Antibody substitutions against a DUF2283 domain-containing protein

The target is a bacterial DUF2283 domain-containing protein: MAEKLIFKYDREADILHIDKCLPYAEQESEEMGDDVVARLNPHTNEIENLEVLFFSARLLRNELLELPVIAEFQFAGRQVSGLAGH

The starting antibody Fv, its heavy and light chains each numbered sequentially: VH: EVQLVESGGGLVQPGGSLRLSCAASGFTFGDYYMHWVRQAPGKGLEWVAYILAEEDSTYYADSVKGRFTISADTSKNTAYLQMNSLRAEDTAVYYCARGDNEGYFSYRGFRYWGQGTLVTVSS VL: DIQMTQSPSSLSASVGDRVTITCRASQSIFVYLAWYQQKPGKAPKLLIYSATGPRSGVPSRFSGSRSGTDFTLTISSLQPEDFATYYCQQTNTGPATFGQGTKVEIK

Folding the sequences together gives this model.
């Protein structure tokens, strides 16, 4: 079952972490452009983590943060099938 | 006050076994990657293995795969390195070190280290 | 595995000198590099993480920089307590390999 996304800002390193899971040794890593690093499951190639480098500089420049992913939002803790009851 | 204390080093013959311990305090043990790093006399640092006890996740350097086993006992806040089929090139000071609970590769190097325990493998 | 190549392997310097130590990664590790100081008989001590970020309490004379896969540790004015061996470590992927070390000695 999918887990919640966890956002954590590392103030000392100036990196915003966006995690489905904790990073681990076997993951592949890839630069996605615009100082964003993706960590990938080595078996499925699914993105498990995004790391936004030099994060505070974007806030100071008032820039949009565009992540290189397509996402679907669902409320955690709601019955998804029950609401669809058509 | 994070503290790490290694023990279990000593002299062993080639082909022998030893078990090292890393007793930890000052943090929630299972939430952090625990690492072993070794240093042969007069040589540089070599990463050996990690464990994340909460996930039962382990990873080994190729030089020790199949001979060394890292484990943990969270009730005792202790990590272990079981070393089998020891060779002369395994002679080193063995350090335990703490990583971060944010992951091994995404945040920081090793902020906390133990004092080290010496393993000598010779006839 | 990612190889970390440090240079020089040793250097001699006087108190007050500017010292630079370089580390090159065999492939991209982005910002994920740490620098350590080690004195004889002691465990390594973390100085710099994420290429440029000093650990709290590290003197301001220590700084890190990055250009692509080339990383530099600079000591702007060497002090007597800075004579030690320095290691880089990549922290991007497993295994987290170390450079071979740079010994900084009194001239």
């Amino acid at each position: 079952m999918a887990e919640k996304l966890i956002f954590k800002y590392d103030r000392e390193a100036d990196i915003l972490h966006i995690d489905k899971c904790l990073p681990y040794a076997e993951q592949e890593s890839e630069e996605m452009g615009d100082d964003v690093v993706a960590r990938l499951n080595p078996h499925t190639n699914e993105i498990e983590n995004l790391e936004v480098l030099f994060f505070s500089a974007r806030l100071l420049r008032n820039e949009l943060l565009e992540l290189p992913v397509i996402a679907e939002f669902q409320f955690a803790g709601r019955q998804v099938s029950g609401l669809a009851g058509h | 006050e994070v503290q790490l204390v290694e023990s279990g080093g000593g002299l062993v013959q080639p082909g022998g076994s030893l078990r090292l311990s890393c007793a930890a305090s000052g943090f929630t043990f299972g939430d952090y990657y625990m690492h072993w790093v070794r240093q042969a006399p007069g040589k540089g640092l070599e990463w050996v293995a990690y464990i994340l006890a909460e996930e039962d996740s382990t990873y080994y350097a190729d030089s020790v795969k199949g001979r060394f086993t890292i484990s943990a006992d969270t009730s005792k806040n202790t990590a272990y390195l079981q070393m089998n089929s020891l060779r002369a090139e395994d002679t080193a000071v063995y350090y335990c070190a703490r990583g971060d609970n944010e992951g091994y590769f995404s945040y920081r190097g090793f902020r906390y280290w133990g004092q080290g325990t010496l393993v000598t493998v010779s006839s | 595995d990612i190889q970390m190549t440090q240079s020089p392997s040793s250097l001699s310097a006087s108190v007050g000198d500017r010292v630079t130590i370089t580390c090159r990664a065999s492939q991209s590790i982005f910002v994920y590099l740490a620098w350590y100081q080690q004195k004889p008989g002691k465990a390594p001590k973390l100085l710099i993480y994420s290429a440029t970020g000093p650990r709290s309490g590290v003197p301001s004379r220590f700084s890190g920089s990055r250009s692509g896969t080339d990383f530099t540790l600079t000591i702007s004015s060497l002090q007597p307590e800075d004579f030690a061996t320095y290691y880089c470590q990549q922290t991007n992927t497993g295994p987290a390999t170390f450079g071979q070390g740079t010994k900084v000695e009194i001239k």

Every structure here, and every rise or fall in binding, is a computed estimate rather than a measurement.

If we changed heavy tyrosine 50 to arginine, heavy tyrosine 107 to glycine, light valine 31 to serine and light tyrosine 32 to histidine, would binding suffer? Prediction: Yes, severely. In the baseline, heavy Tyr50 hydrogen-bonds to the backbone of target Ala25, light Val31 rests on target Leu53 and Phe54, and light Tyr32 covers target Ile15 and bonds to Glu51. Heavy Tyr107 only grazes the target. The candidate has no reliable pose, perhaps because so much nonpolar surface goes at once.

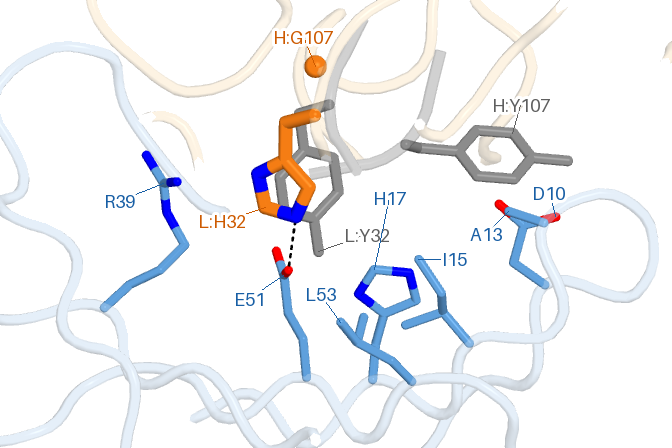
Light tyrosine 32 to histidine and heavy tyrosine 107 to glycine near target Ile15, His17 and Glu51, with old side chains gray, new ones orange and target residues blue. Throughout, dashed lines are the polar contacts of just the one model drawn; some don't hold up in repeat predictions, and the text doesn't count them.

Does changing heavy tyrosine 33 to phenylalanine, heavy tyrosine 59 to methionine, heavy tyrosine 107 to leucine and light phenylalanine 30 to tyrosine enhance binding? Prediction: No, it sharply reduces binding. Phenylalanine lacks the hydroxyl that lets heavy Tyr33 bond to the backbone of target Pro23. Heavy Tyr59 had rested on target Ala25 and Glu26, and light Phe30 on target Ser29 through Glu31 and Val37. Without a dependable pose, we cannot apportion blame.

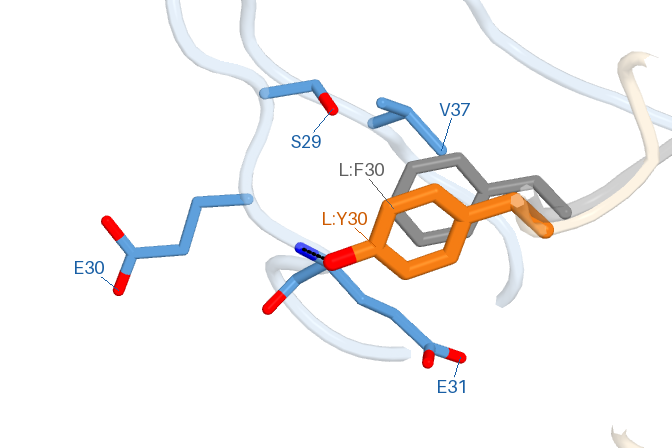
Light phenylalanine 30 to tyrosine beside target Ser29, Glu30, Glu31 and Val37.

Does changing heavy asparagine 101 to aspartate and light glycine 53 to valine make the association less stable? Prediction: No, it becomes more stable. Light Val53 lies against target Glu12 and Ala13, where glycine made no lasting contact. That may outweigh the costs: heavy residue 101, which grazed target Lys8, now puts a negative charge near target Asp10, and several contacts with Glu12 go, including heavy Arg111's salt bridge. This candidate becomes the baseline.

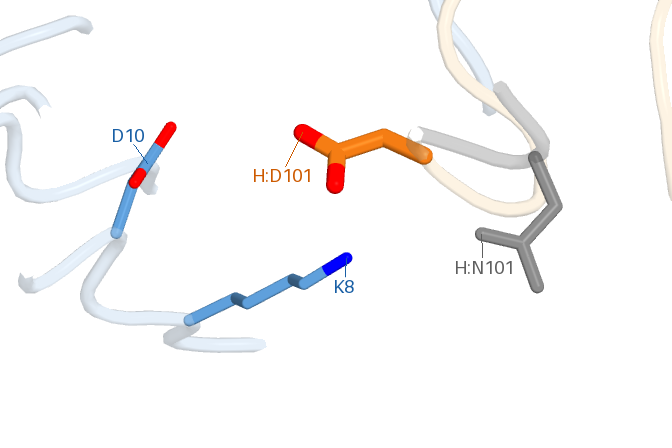
Heavy asparagine 101 to aspartate near target Lys8 and Asp10, with the earlier binder overlaid on the new pose.

Does the variant with heavy glycine 99 to proline lose affinity? Prediction: No, it gains affinity. Neither residue holds a contact with the target, although heavy Arg108 now packs against target Asp10. Proline restricts the backbone, so it may steady the CDR-H3 loop in a useful shape. We carry it forward.

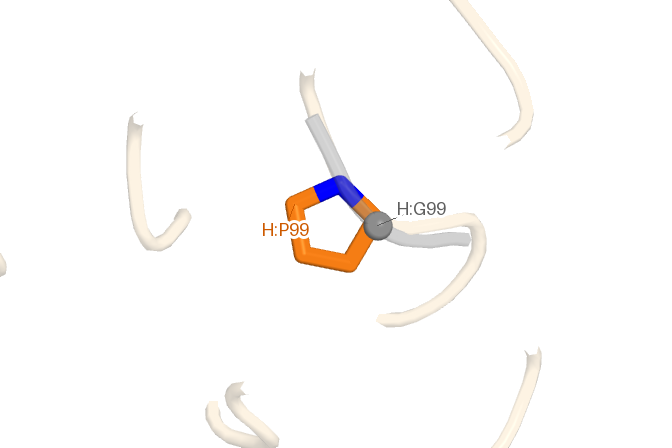
Heavy glycine 99 to proline, with no target residue near enough to draw.

After changing heavy glycine 103 to serine, heavy arginine 108 to serine, light phenylalanine 30 to leucine and light serine 50 to glycine, does the antibody bind more or less avidly? Prediction: Far less avidly, it seems. No trustworthy pose emerges. Heavy Gly103 and light Ser50 only brushed the target, so likelier causes are the loss of heavy Arg108's salt bridges to target Asp10 and Glu12 and of the ring at light position 30.

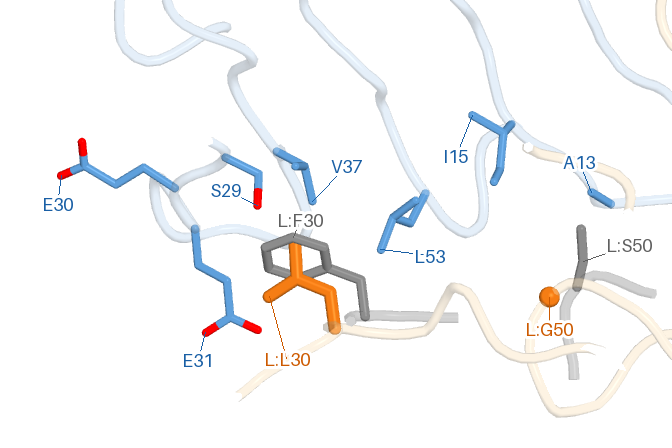
Light phenylalanine 30 to leucine and light serine 50 to glycine near target Ala13, Ile15, Glu31 and Val37.

Would binding suffer if we changed heavy glutamate 55 to isoleucine, heavy glycine 103 to tyrosine, light asparagine 92 to histidine and light threonine 93 to isoleucine? Prediction: No, it would improve. Heavy Tyr103 turns a glancing touch on target Leu22 into packing, while heavy residue 55 still only skims that leucine. Light His92 preserves asparagine's hydrogen bonds to target Ser29 and Arg39, and both it and light Ile93 press against Ser29. Heavy Tyr107 also trades target Pro23 and Arg39 for Asp10 and Ile15. Closer packing with those bonds preserved plausibly explains the gain, and all four substitutions join the baseline.

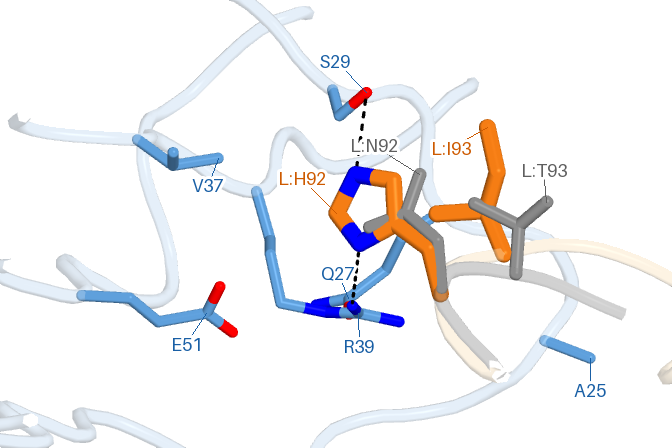
Light asparagine 92 to histidine and light threonine 93 to isoleucine beside target Ser29 and Arg39.

Is binding enhanced by changing heavy tyrosine 59 to asparagine and light glycine 94 to arginine? Prediction: No, it is greatly reduced. Light Arg94 forms a salt bridge with target Glu26, but glycine's backbone hydrogen bond to target Ala25 disappears, as does heavy Tyr59's packing on both residues. Heavy Tyr33 switches its bond from target Pro23 to Ala25, heavy Tyr50 loses its own, and heavy Asp101 loses a salt bridge it had by now formed with target Lys8. The new charge pair apparently cannot repay that disruption.

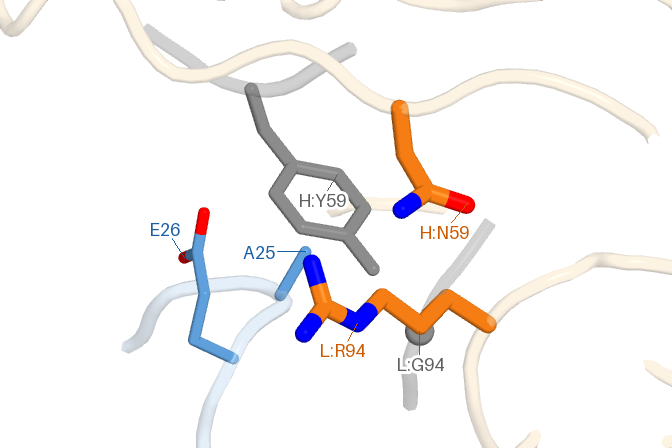
Light glycine 94 to arginine and heavy tyrosine 59 to asparagine beside target Ala25 and Glu26.

Is the association less stable with heavy phenylalanine 105 to leucine and light glycine 94 to histidine? Prediction: Yes, it is less stable. Leucine keeps phenylalanine's contacts with target Pro23 and Tyr24 but misses Ala25. Light His94 leans on that alanine without the backbone bond, and heavy Tyr104 loses its bond to target Asp19. This target loop seems to need a close fit.

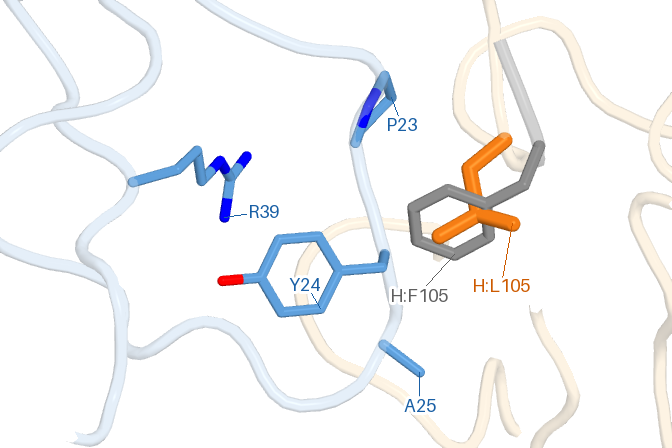
Heavy phenylalanine 105 to leucine beside target Pro23, Tyr24 and Ala25.

Is affinity lost on changing heavy tyrosine 103 to glycine, heavy phenylalanine 105 to isoleucine, light phenylalanine 30 to arginine and light alanine 96 to proline? Prediction: Yes, affinity is lost. Heavy Gly103 gives up the packing on target Leu22, and heavy Ile105, like leucine, misses target Ala25. Light Arg30 keeps phenylalanine's contacts with target Glu31 and Val37, while light position 96 stays out of contact. The missing heavy-chain rings may matter, as may heavy Arg108's lost salt bridge to target Glu12.

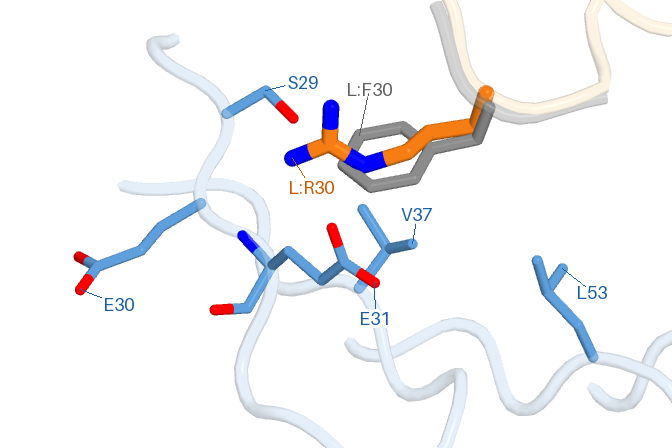
Light phenylalanine 30 to arginine near target Glu31 and Val37.

With heavy tyrosine 50 to leucine, heavy isoleucine 55 to tryptophan, light tyrosine 49 to isoleucine and light histidine 92 to alanine, is binding more or less avid? Prediction: Much less avid, it appears. Heavy Trp55 gains packing on target Leu22, but the other new side chains cannot hydrogen-bond. Gone are heavy Tyr50's bond to target Ala25, light Tyr49's to target Glu12, and light His92's side-chain bonds to target Ser29 and Arg39. Extra bulk evidently does not compensate.

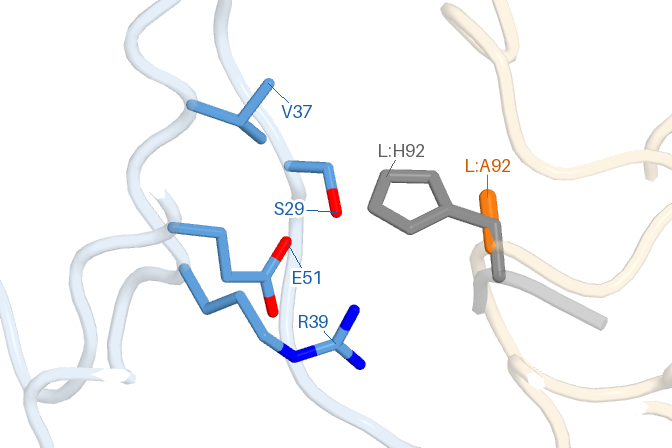
Light histidine 92 to alanine near target Ser29 and Arg39.

If we changed heavy tyrosine 59 to isoleucine, heavy tyrosine 104 to leucine, heavy arginine 108 to lysine and light isoleucine 93 to tyrosine, would binding suffer? Prediction: Yes, badly. Heavy Tyr104 packed on target Lys8, His17 and Pro23 and bonded to Asp19; leucine merely grazes Pro23. Heavy Lys108 pairs with target Asp10 alone, whereas arginine's broader charged group also reached Glu12. Light Tyr93 still touches target Ser29, but heavy Ile59 misses target Glu26 and light Gly94's backbone bond breaks. These losses probably add up.

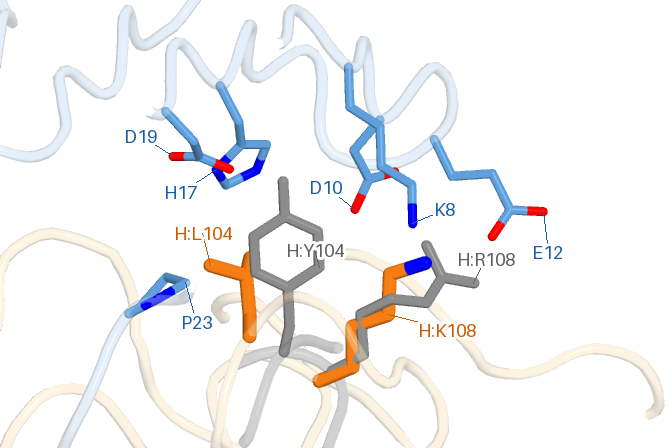
Heavy tyrosine 104 to leucine and heavy arginine 108 to lysine near target Lys8, Asp10, Glu12, His17 and Asp19.

Does the variant with light valine 53 to proline and light glycine 94 to glutamate bind better? Prediction: No, far worse. There is no reliable pose to inspect. Proline could distort the loop that sets light Val53 against target Glu12 and Ala13, and glutamate could upset the backbone bond to target Ala25 while bringing a like charge toward Glu26.

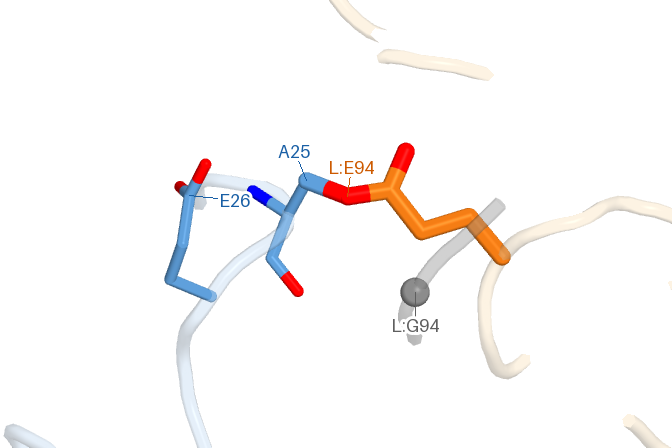
Light glycine 94 to glutamate near target Ala25 and Glu26.

Does changing heavy tyrosine 103 to phenylalanine and light tyrosine 32 to valine destabilize the association? Prediction: Yes, greatly. Light Val32 loses tyrosine's hold on target Ile15 and Glu51, and the pose shifts. Heavy Phe103 leaves target Leu22 for Lys8 and His17, which heavy Tyr104 no longer covers. Light Tyr32 may be an anchor, though this pair cannot establish that.

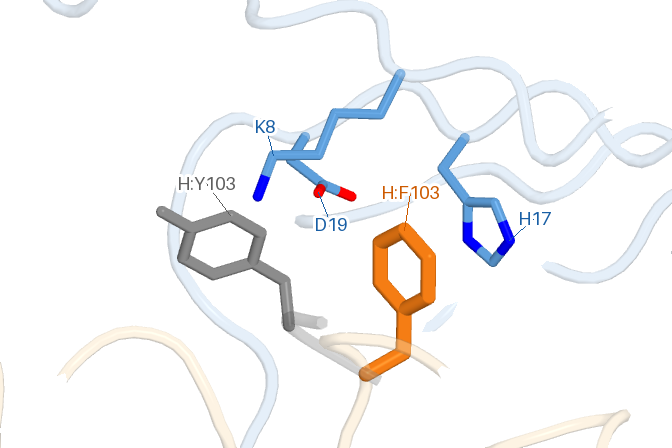
Heavy tyrosine 103 to phenylalanine near target Lys8, His17 and Asp19, with the earlier binder overlaid on the new pose.

Does the antibody lose affinity with heavy tyrosine 59 to arginine, heavy tyrosine 104 to histidine, heavy arginine 108 to leucine and light phenylalanine 30 to isoleucine? Prediction: Yes, a great deal. No credible pose is found. Leucine cannot form salt bridges with target Asp10 and Glu12, and three rings that packed on the target are replaced too, so several causes are plausible.

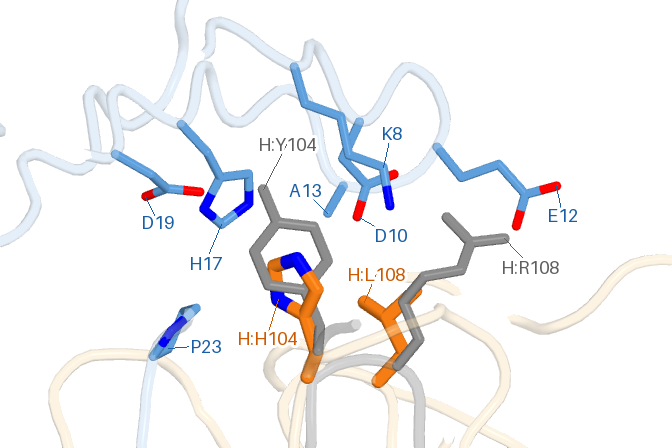
Heavy tyrosine 104 to histidine and heavy arginine 108 to leucine near target Asp10, Glu12, His17 and Asp19.

After changing heavy threonine 58 to lysine and light tyrosine 32 to arginine, does the antibody bind more or less avidly? Prediction: Far less avidly, it seems. Heavy residue 58 only brushes target Glu26 either way. Light Arg32 makes a salt bridge with target Glu51, but abandons Ile15 and sits near the positive target Arg39. Light Tyr49 also loses its bond to target Glu12. As with histidine and valine, position 32 may be missing tyrosine's combination of a broad ring and a hydroxyl.

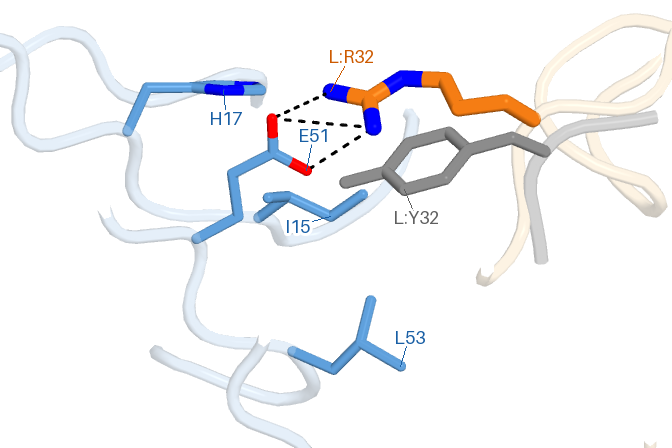
Light tyrosine 32 to arginine near target Ile15 and Glu51.

The best design is therefore the sixth candidate, carrying heavy Ile55, Pro99, Asp101 and Tyr103 and light Val53, His92 and Ile93. Its modelled interface is confident, and it is predicted to bind far better than the start.

Its sequence: VH: EVQLVESGGGLVQPGGSLRLSCAASGFTFGDYYMHWVRQAPGKGLEWVAYILAEIDSTYYADSVKGRFTISADTSKNTAYLQMNSLRAEDTAVYYCARPDDEYYFSYRGFRYWGQGTLVTVSS VL: DIQMTQSPSSLSASVGDRVTITCRASQSIFVYLAWYQQKPGKAPKLLIYSATVPRSGVPSRFSGSRSGTDFTLTISSLQPEDFATYYCQQTHIGPATFGQGTKVEIK

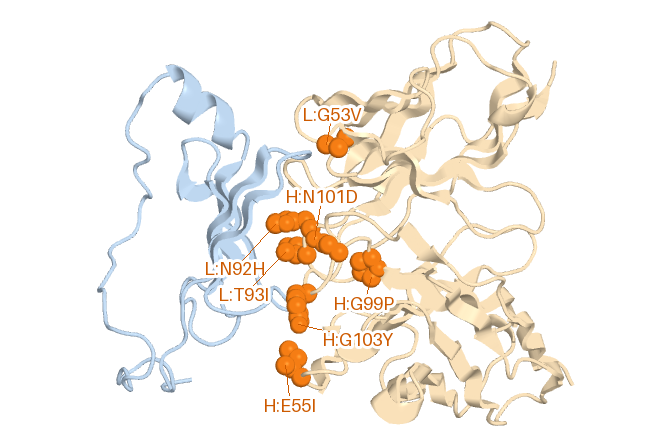
The final complex, with the target pale blue, the binder pale orange and side chains that differ from the start as orange spheres.

What does this target want? The predictions favor aromatic side chains along its loop from Leu22 to Glu26: heavy Tyr33, Tyr50, Tyr59, Tyr103 and Phe105, with light Gly94 bonding backbone to backbone. On its strands they favor tyrosines that both pack and hydrogen-bond: heavy Tyr104 at target His17 and Asp19, heavy Tyr107 at target Asp10, Ile15 and His17, and light Tyr32 at target Ile15 and Glu51.

They also favor heavy Arg108 spanning target Asp10 and Glu12, heavy Asp101 facing target Lys8, and light Tyr49 and His92 bonding to target Glu12 and to Ser29 and Arg39, respectively. Nonpolar light Phe30, Val31, Val53 and Ile93 complete the packing, and heavy Pro99 appears to help indirectly.

They disfavor shrinking the contacting rings, removing hydrogen-bonding groups, enlarging light Gly94, or giving up existing contacts for a new salt bridge. Only heavy Pro99 was tested alone, so the other preferences are inferences from substitutions made together.